# Fitting a nanobody to a bacterial HEPN domain protein

The target, a bacterial HEPN domain-containing protein: MNAIKDDLTKGWLIKAKRDLLSARQLAQGPAPLLDTAAYHCQQAGEKAIKGFLVFHDIRFEKTHDLDVLISQAAEIETGFLACRQAGRILTPLAVAFRYPGDYIEPELEEYQEAFSAAQEIYDFVTDLLPERLNA

The starting binder, a nanobody (VHH): EVQLLESGGGEVQPGGSLRLSCAASGFTFSSASMSWYRQAPGKQREWVSTIGSGGSTHYAESVKGRFTISRDNAKNTLYLQMSSLRAEDTAVYYCAANLFSKTTPDTKRYWGQGTLVTVKP

Predicted starting complex, target first:
Amino acid sequence: MNAIKDDLTKGWLIKAKRDLLSARQLAQGPAPLLDTAAYHCQQAGEKAIKGFLVFHDIRFEKTHDLDVLISQAAEIETGFLACRQAGRILTPLAVAFRYPGDYIEPELEEYQEAFSAAQEIYDFVTDLLPERLNA
Amino acid sequence: EVQLLESGGGEVQPGGSLRLSCAASGFTFSSASMSWYRQAPGKQREWVSTIGSGGSTHYAESVKGRFTISRDNAKNTLYLQMSSLRAEDTAVYYCAANLFSKTTPDTKRYWGQGTLVTVKP
């Protein structure tokens, strides 16, 4: 039994779930903030994969590049290779809207694609971890 | 003791369909995440699909839109409905269950013996 690892893993999944909830709320408000919502989609995917890596005792890179994290996760479960398209959608969103004048505001369709990608990664991770760790 | 027994494999023409079944026993099926893997001769076993205990489904890109994973918790049975079959789908298909130790953080993956699917050229 490793209660510390379980707590750390669950902590990452809770934070990923909160990013998904934040993205939905930011996109559905009367003044939607789609750039911020899209950023939270990237954060959700990143944190979900980090939770998987913590559960399997894999040290992960300090990175927002989901391809790196997905490649590490795929060493344990090759099904993560199916998440590479989702990772390509999400990775740019970590920095895409950082500065005034550097961004083109995302359209609703672009946000919806990002949310679906993040949800796909989150659901895959939680289906591969013990139920006691679900957020 | 965990047992997984696949069935439903056979020979089929390209474009055809097959339904694979996996009878499970020795664990609480309704609480497990269940998967299909496949292994072509001389290749590493590759992931095909996973269904979570809550019914969420996940697919390898190569099978999306052609394969459907499902489960019947009353019968302790996992299914894979395969359609639009191609020569590259020829492989031994394995049922897998991920079970979690109550004494360590590791998962234990259990495998069936496999069922052969041959898609004739």
């Amino acid at each position: 039994m490793n209660a510390i690892k379980d707590d750390l893993t669950k902590g990452w999944l809770i934070k990923a779930k909160r990013d998904l909830l934040s993205a939905r709320q930011l996109a559905q408000g009367p003044a939607p903030l789609l750039d911020t919502a899209a950023y939270h989609c990237q954060q959700a995917g990143e944190k979900a994969i980090k939770g998987f890596l913590v559960f399997h005792d894999i040290r992960f890179e300090k990175t927002h590049d989901l391809d790196v994290l997905i490649s590490q996760a795929a060493e344990i479960e090759t099904g993560f290779l199916a998440c590479r398209q989702a990772g390509r959608i999400l990775t740019p969103l970590a920095v895409a809207f950082r500065y005034p004048g550097d961004y083109i505001e995302p359209e609703l369709e672009e946000y919806q694609e990002a949310f679906s990608a993040a949800q796909e990664i989150y659901d895959f991770v939680t289906d591969l971890l013990p139920e006691r760790l679900n957020a | 003791e965990v047992q997984l027994l696949e069935s439903g494999g056979g020979e089929v023409q390209p474009g055809g369909s097959l339904r694979l079944s996996c009878a499970a026993s020795g664990f609480t099926f309704s609480s497990a995440s269940m998967s299909w893997y496949r292994q072509a001769p001389g290749k590493q076993r590759e992931w095909v699909s996973t269904i979570g205990s809550g019914g969420s489904t996940h697919y390898a890109e190569s099978v999306k839109g052609r394969f459907t994973i499902s489960r019947d918790n009353a019968k302790n049975t996992l299914y894979l409905q395969m359609s639009s079959l191609r020569a590259e789908d020829t492989a031994v298909y394995y049922c897998a269950a991920n079970l979690f130790s109550k004494t360590t953080p590791d998962t234990k993956r259990y495998w069936g013996q496999g069922t052969l699917v041959t898609v004739k050229p």

The site is mostly helical. One target helix presents acidic Asp123 and Asp127 beside hydrophobic Phe124 and Leu128, then runs into a loop at Leu129 and Pro130. The target's Phe55, Glu77 and N-terminal helix lie nearby. The nanobody meets this surface with its three binding loops, CDR1 to CDR3, and part of its framework.

Every structure and effect described here is a computer prediction, with no binding measurements behind it. Residues are numbered sequentially along each chain, not by an antibody scheme. Each mutant is built on and compared with the baseline, the best design so far.

## CDR2 and CDR3 against the helices

In the starting binder, Ser56 of CDR2 hydrogen-bonds to target Asp127, while Pro105 of CDR3 rests against target Asn2 and Lys5. Are S56R and P105S together positive, negative or null for affinity? Strongly positive, by prediction, and both enter the baseline.

Arg56 lies along target Asp123 and Asp127, forming salt bridges with them and a hydrogen bond to Thr126. Ser105 hydrogen-bonds to target Asp6 and touches Phe55. A long, positive side chain plausibly suits the acidic helix, though this mutant alone cannot divide the credit.

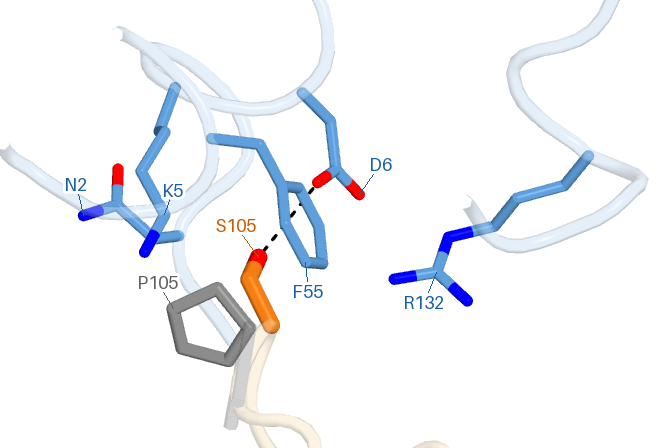
P105S near target Asn2, Lys5, Asp6 and Phe55, with the old side chain gray, the new one orange and target residues blue. Throughout, dashed lines are the polar contacts of just the one model drawn; some don't hold up in repeat predictions, and the text doesn't count them.

Would S105N, replacing the serine that meets target Asp6 and Phe55, make binding worse or better? Worse, the prediction says, so serine stays. Asn105 trades those contacts for a hydrogen bond to target Arg132. The larger amide probably fits this spot less well than a small hydroxyl.

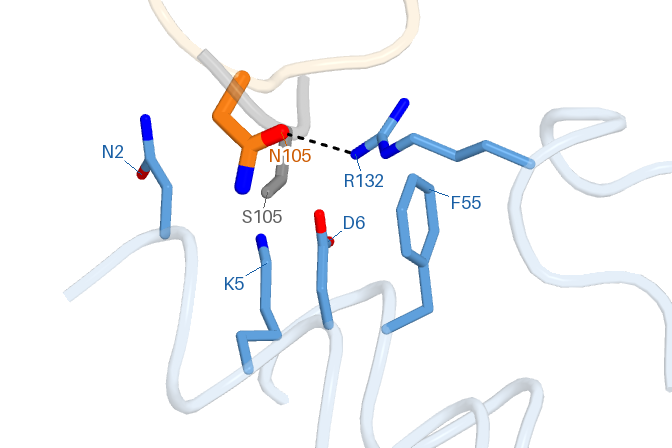
S105N among target Asn2, Lys5, Asp6, Phe55 and Arg132.

R56F puts an aromatic ring where arginine engages target Asp123, Thr126 and Asp127. Is it affinity-enhancing, affinity-reducing or neutral? It is predicted to be sharply affinity-reducing and is dropped. No reliable bound arrangement emerges. Phenylalanine offers neither charge nor side-chain hydrogen bonds, which suggests that bulk alone cannot satisfy the aspartates.

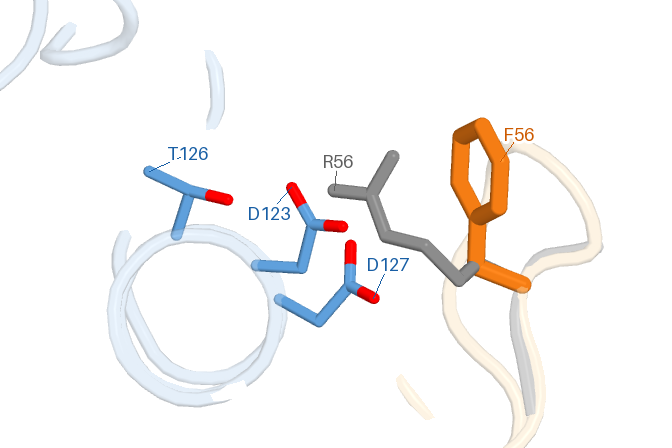
R56F laid onto the baseline pose, with target Asp123, Thr126 and Asp127.

## CDR3 and the patch around target Leu128

The binder's Asn98 only grazes target Leu128. Does N98L rate as positive, negative or null for affinity? Positive, as modelled, and it is carried forward. Leu98 packs against that target leucine, and a nonpolar side chain is probably easier to bury there than an amide. Elsewhere, binder Thr107 picks up target Phe55 as Phe100 lets go of it, and binder Ser53 loses its hydrogen bond to target Glu131.

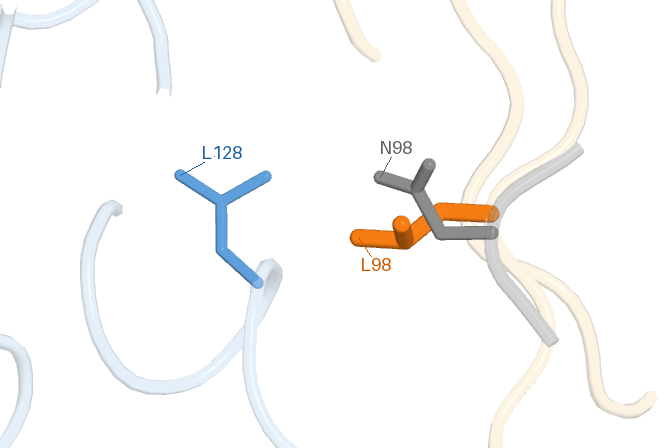
N98L beside target Leu128.

The binder's Phe100 covers target Leu128, Leu129 and Pro130. Would F100M make for a worse binder or a better one? Much worse, by prediction, so the ring is kept. Met100 touches target Pro130 and Arg132 but leaves the leucines. Binder Thr104 and Ser105 lose their hydrogen bonds to target Arg132 and Asp6, and framework Trp47 loses target Ala82. A flexible chain seems a poor substitute for a broad ring that may also steady the loop.

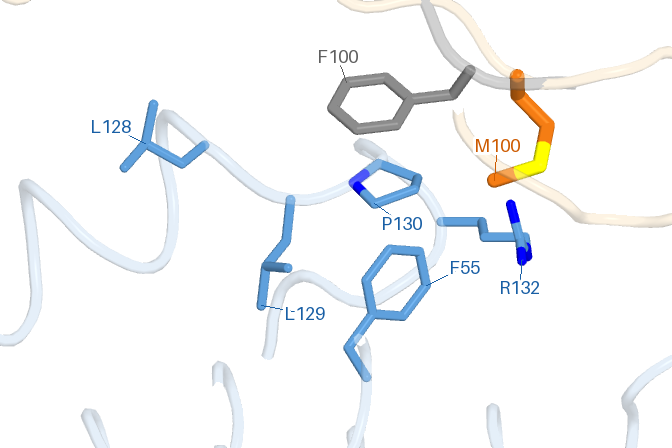
F100M with target Phe55, Leu128, Leu129, Pro130 and Arg132.

## CDR2 and CDR1 around target Asp127

The binder's His58 sits against target Asp123 and Phe124 and hydrogen-bonds to Asp127, while the backbone of binder Thr104 bonds to target Arg132. Does combining H58S and T104S enhance affinity, reduce it or leave it alone? The computed effect is a large reduction, with no dependable placement on the target, and neither is kept. Losing histidine's ring is the likelier cause, since serine could preserve a backbone bond at 104, but the two are not tested separately.

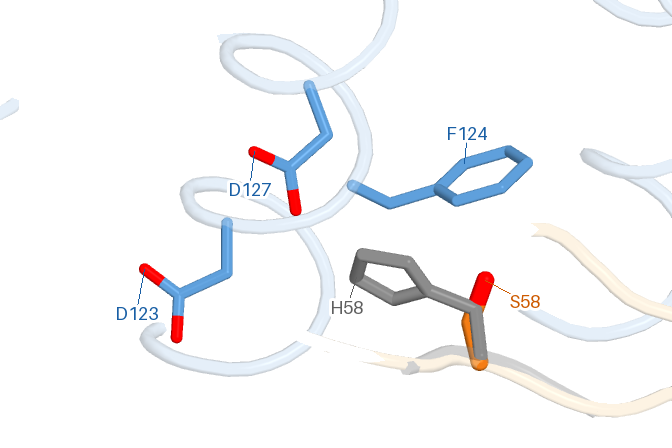
H58S overlaid on the baseline pose, with target Asp123, Phe124 and Asp127.

In CDR2, Thr50 and Gly52 lightly brush target Phe124 and Asp127, respectively. Is T50V with G52L positive, negative or null? Strongly negative for predicted affinity, so the baseline stands. The modelled complex is too uncertain to read contacts from. Leucine may crowd a space that glycine leaves open, or the loop may miss threonine's hydroxyl.

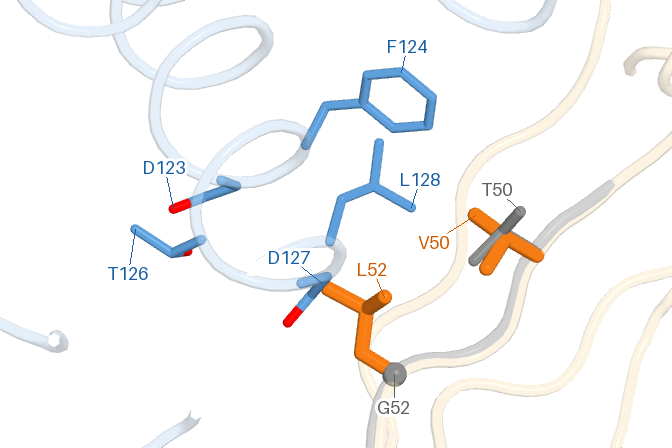
G52L and T50V laid onto the baseline pose, near target Phe124, Asp127 and Leu128.

Ser33 in CDR1 hydrogen-bonds to the backbone of target Asp127, and binder Arg56 pairs with target Asp123 and Asp127. Would S33K plus R56E leave binding worse or better? Far worse, in the prediction, and both are discarded. The binder finds no convincing position. Glutamate would be expected to repel the aspartates, and lysine's length may add a problem of its own.

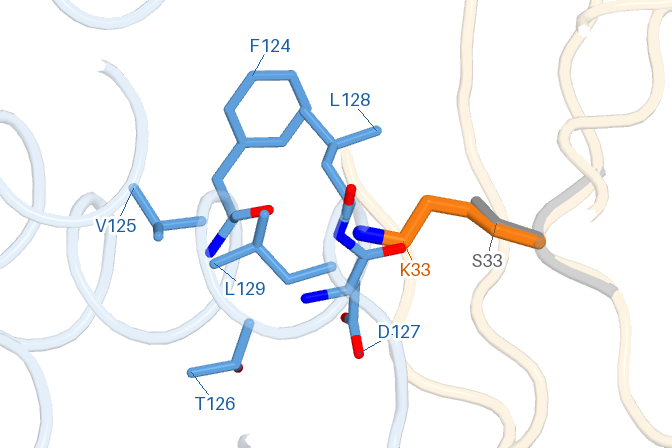
S33K superimposed on the baseline pose, with target residues Phe124 through Leu129.

The binder's Ala32 has no consistent contact with the target. Should A32S be classed as affinity-enhancing, affinity-reducing or neutral? About neutral, as computed, and alanine remains. Ser32 makes no lasting contact either, which probably explains the indifference. Binder Ser53 regains its bond to target Glu131, and binder Phe100 exchanges target Leu128 for Phe55, with no evident net benefit.

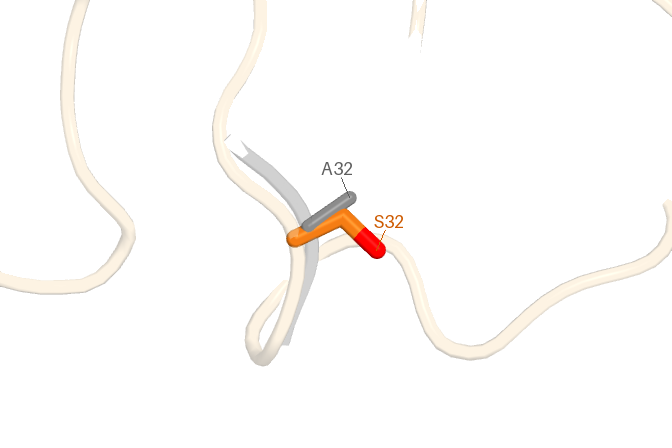
A32S, with no target residue close enough to be drawn.

S33R replaces the serine bonded to the backbone of target Asp127 with a long, charged side chain. Is that positive, negative or null for affinity? The prediction is strongly negative, and the substitution is left behind. Arg33 hydrogen-bonds to the backbone of both target Asp127 and Leu129, so the contacts do not explain the loss. Confining a large, flexible, charged group here may cost more than the bonds return.

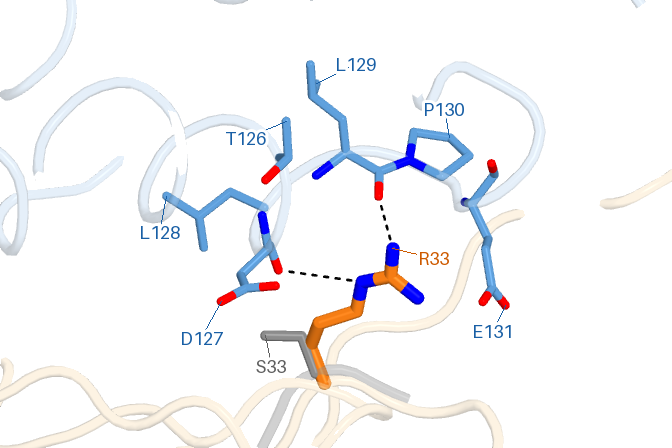
S33R alongside target residues Thr126 through Glu131.

## The target's stretch from Asp123 to Pro130

F100Y adds a hydroxyl to the binder ring that lies over target Leu128, Leu129 and Pro130. Would binding be worse or better? Worse, as modelled, so phenylalanine stays.

Tyr100 contacts target Phe55, Leu129 and Pro130 and hydrogen-bonds to the backbone of Leu128 and Leu129. However, binder Thr104 loses its bond to target Arg132, and binder Ser105 leaves target Phe55. Accommodating the hydroxyl may displace the rest of CDR3, while retaining a ring could explain why the penalty is milder than with methionine.

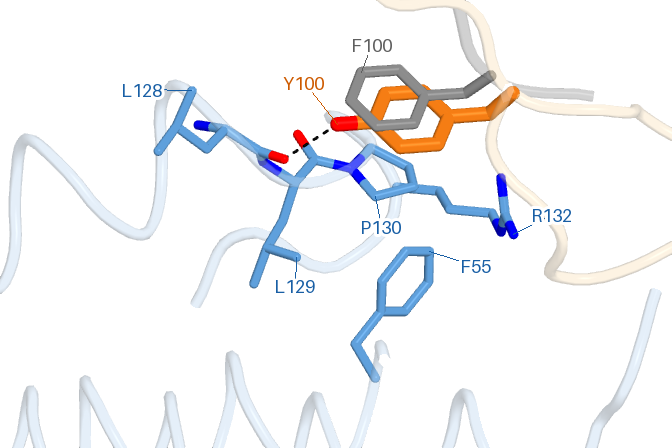
F100Y with target Phe55, Leu128, Leu129, Pro130 and Arg132.

S33P removes the binder hydroxyl that bonds to the backbone of target Asp127. Is this mutant affinity-enhancing, affinity-reducing or neutral? Affinity-enhancing, by prediction, and it becomes the baseline. Pro33 only skims target Asp127, while binder Ser53 recovers its hydrogen bond to target Glu131. Proline is compact, unlike lysine and arginine, and its restricted backbone may hold CDR1 in a shape that helps neighboring CDR2.

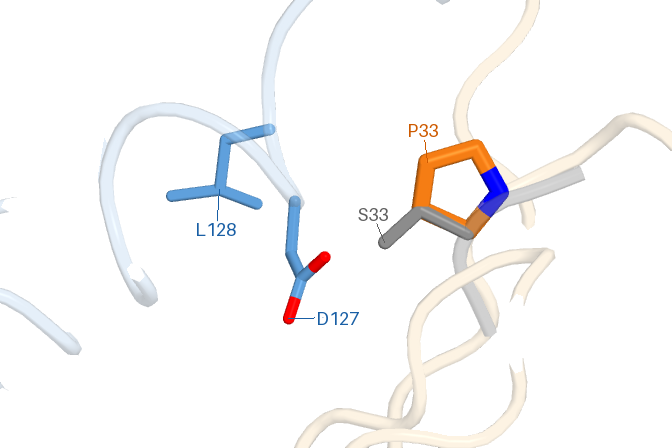
S33P next to target Asp127 and Leu128.

The binder's Arg56 and His58 both engage target Asp123 and Asp127, with the arginine also reaching Thr126 and the histidine Phe124. How does R56N with H58N rate: positive, negative or null? Strongly negative for expected affinity, and the pair is dropped. No trustworthy complex results. Asparagine can hydrogen-bond, but probably cannot replace the charge and reach of one residue or the ring of the other.

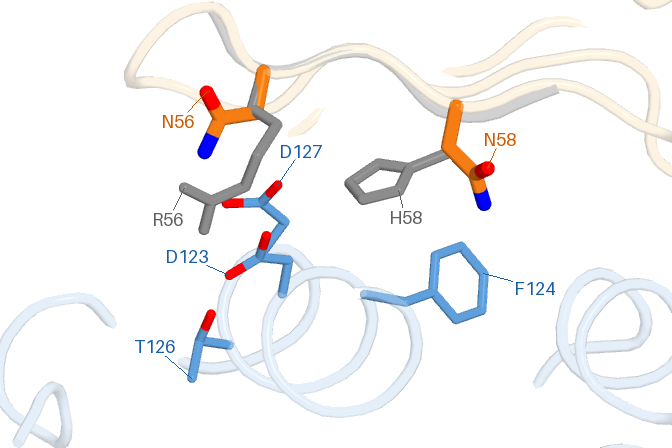
R56N and H58N laid onto the baseline pose, with target Asp123, Phe124, Thr126 and Asp127.

H58W enlarges the binder ring facing target Asp123, Phe124 and Asp127, and T107S trims the threonine resting on target Phe55. Would the pair bind worse or better? Worse, according to the prediction, so neither is adopted.

Trp58 keeps the hydrogen bond to target Asp127 and spreads over Glu120, Asp123 and Phe124. Binder Trp47 loses target Phe124, however, and Arg56 loses its bond to target Thr126. Ser107 merely brushes target His56. The larger ring may crowd its neighbors, and threonine's missing methyl may also matter.

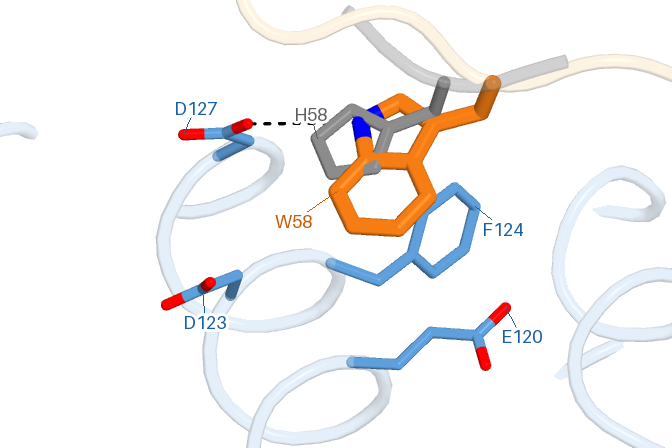
H58W against target Glu120, Asp123, Phe124 and Asp127.

H58K changes the same histidine on the acidic helix, while F100V replaces the ring now touching target Phe55, Leu128, Leu129 and Pro130. Is the combination enhancing, reducing or neutral? It greatly reduces predicted affinity and is set aside. With no credible bound structure, the cause is uncertain. Valine is probably too short to span the hydrophobic patch, and lysine lacks histidine's flat face.

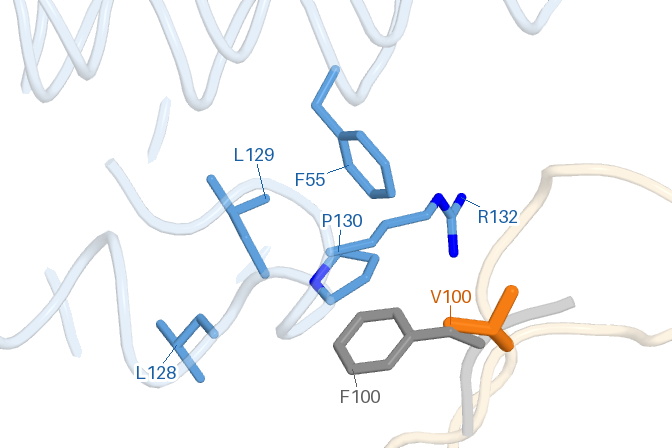
F100V overlaid on the baseline pose, with target Phe55, Leu128, Leu129 and Pro130.

R56S restores the starting serine where arginine holds target Asp123, Thr126 and Asp127. On this baseline, is that positive, negative or null? Strongly negative for computed affinity, so arginine is retained. Ser56 manages only a hydrogen bond to target Asp127. This single substitution isolates the value of Arg56, which most likely comes from its charge and reach.

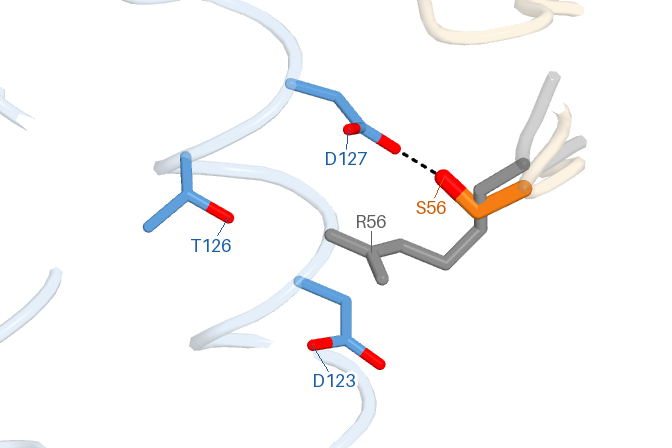
R56S facing target Asp123, Thr126 and Asp127.

## The edge at target Glu77

Arg109 in CDR3 forms a salt bridge with target Glu77. Would R109Y make binding worse or better? Worse, as predicted, and the baseline is unchanged. Tyr109 still hydrogen-bonds to the glutamate, but a neutral hydroxyl is probably a weaker partner than a positive charge.

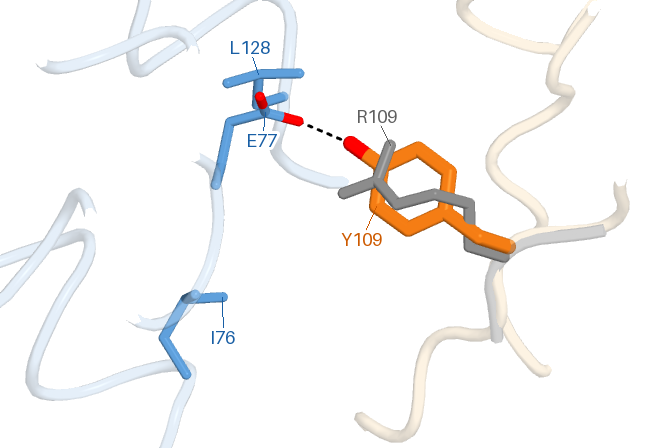
R109Y near target Ile76, Glu77 and Leu128.

Y59I replaces a CDR2 tyrosine that scarcely reaches target Ala82, and R109N replaces the arginine paired with target Glu77. Is this mutant affinity-enhancing, affinity-reducing or neutral? Severely affinity-reducing in the prediction, and it is not kept. Neither new residue holds a steady contact, the binder shifts, and its Phe100 comes away from target Leu128, Leu129 and Pro130. Losing the link to Glu77 may let the nanobody slip, though Y59I could contribute too.

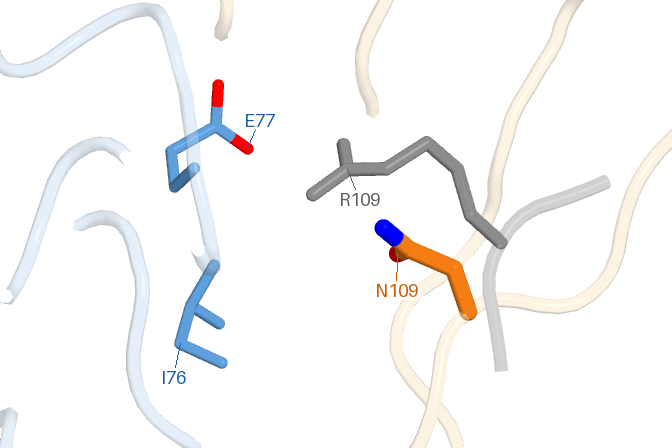
R109N with target Ile76 and Glu77.

## The whole interface

The best design overall carries S33P, S56R, N98L and P105S. It is predicted to bind far better than the start, and its interface is modelled with confidence.

Its sequence: EVQLLESGGGEVQPGGSLRLSCAASGFTFSSAPMSWYRQAPGKQREWVSTIGSGGRTHYAESVKGRFTISRDNAKNTLYLQMSSLRAEDTAVYYCAALLFSKTTSDTKRYWGQGTLVTVKP

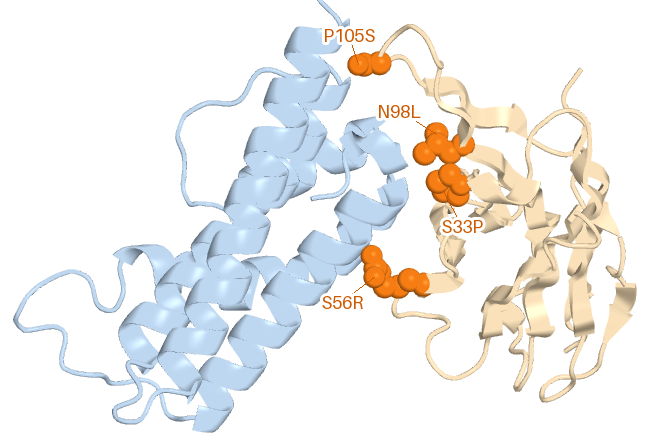
The final complex, with the target pale blue, the binder pale orange and the side chains changed by S33P, S56R, N98L and P105S as orange spheres.

The predictions favor a binder that matches this target's acidic residues with long, positive side chains: Arg56 for target Asp123 and Asp127, and Arg109 for target Glu77. Histidine looks well suited to binder position 58, although every replacement there comes with a second substitution. Framework Tyr37 bonds to target Glu77 and framework Trp47 covers target Gly79, Ala82 and Phe124, but neither is varied.

On the hydrophobic patch, the predictions favor binder Leu98 against target Leu128 and a plain phenyl ring at position 100 across target Phe55 and Leu128 to Pro130. Compact residues do best around these contacts, with proline at binder position 33 and serine at 105, where it reaches target Asp6.

The changes to avoid are removing the positive charge at binder positions 56 or 109, replacing Phe100 with methionine or tyrosine, putting a long, charged side chain at 33, and possibly adding bulk at 52. Extra hydrogen bonds are an unreliable guide here: binder Arg33 and Tyr100 add them and lower predicted affinity, while Pro33 gives up its own and raises it.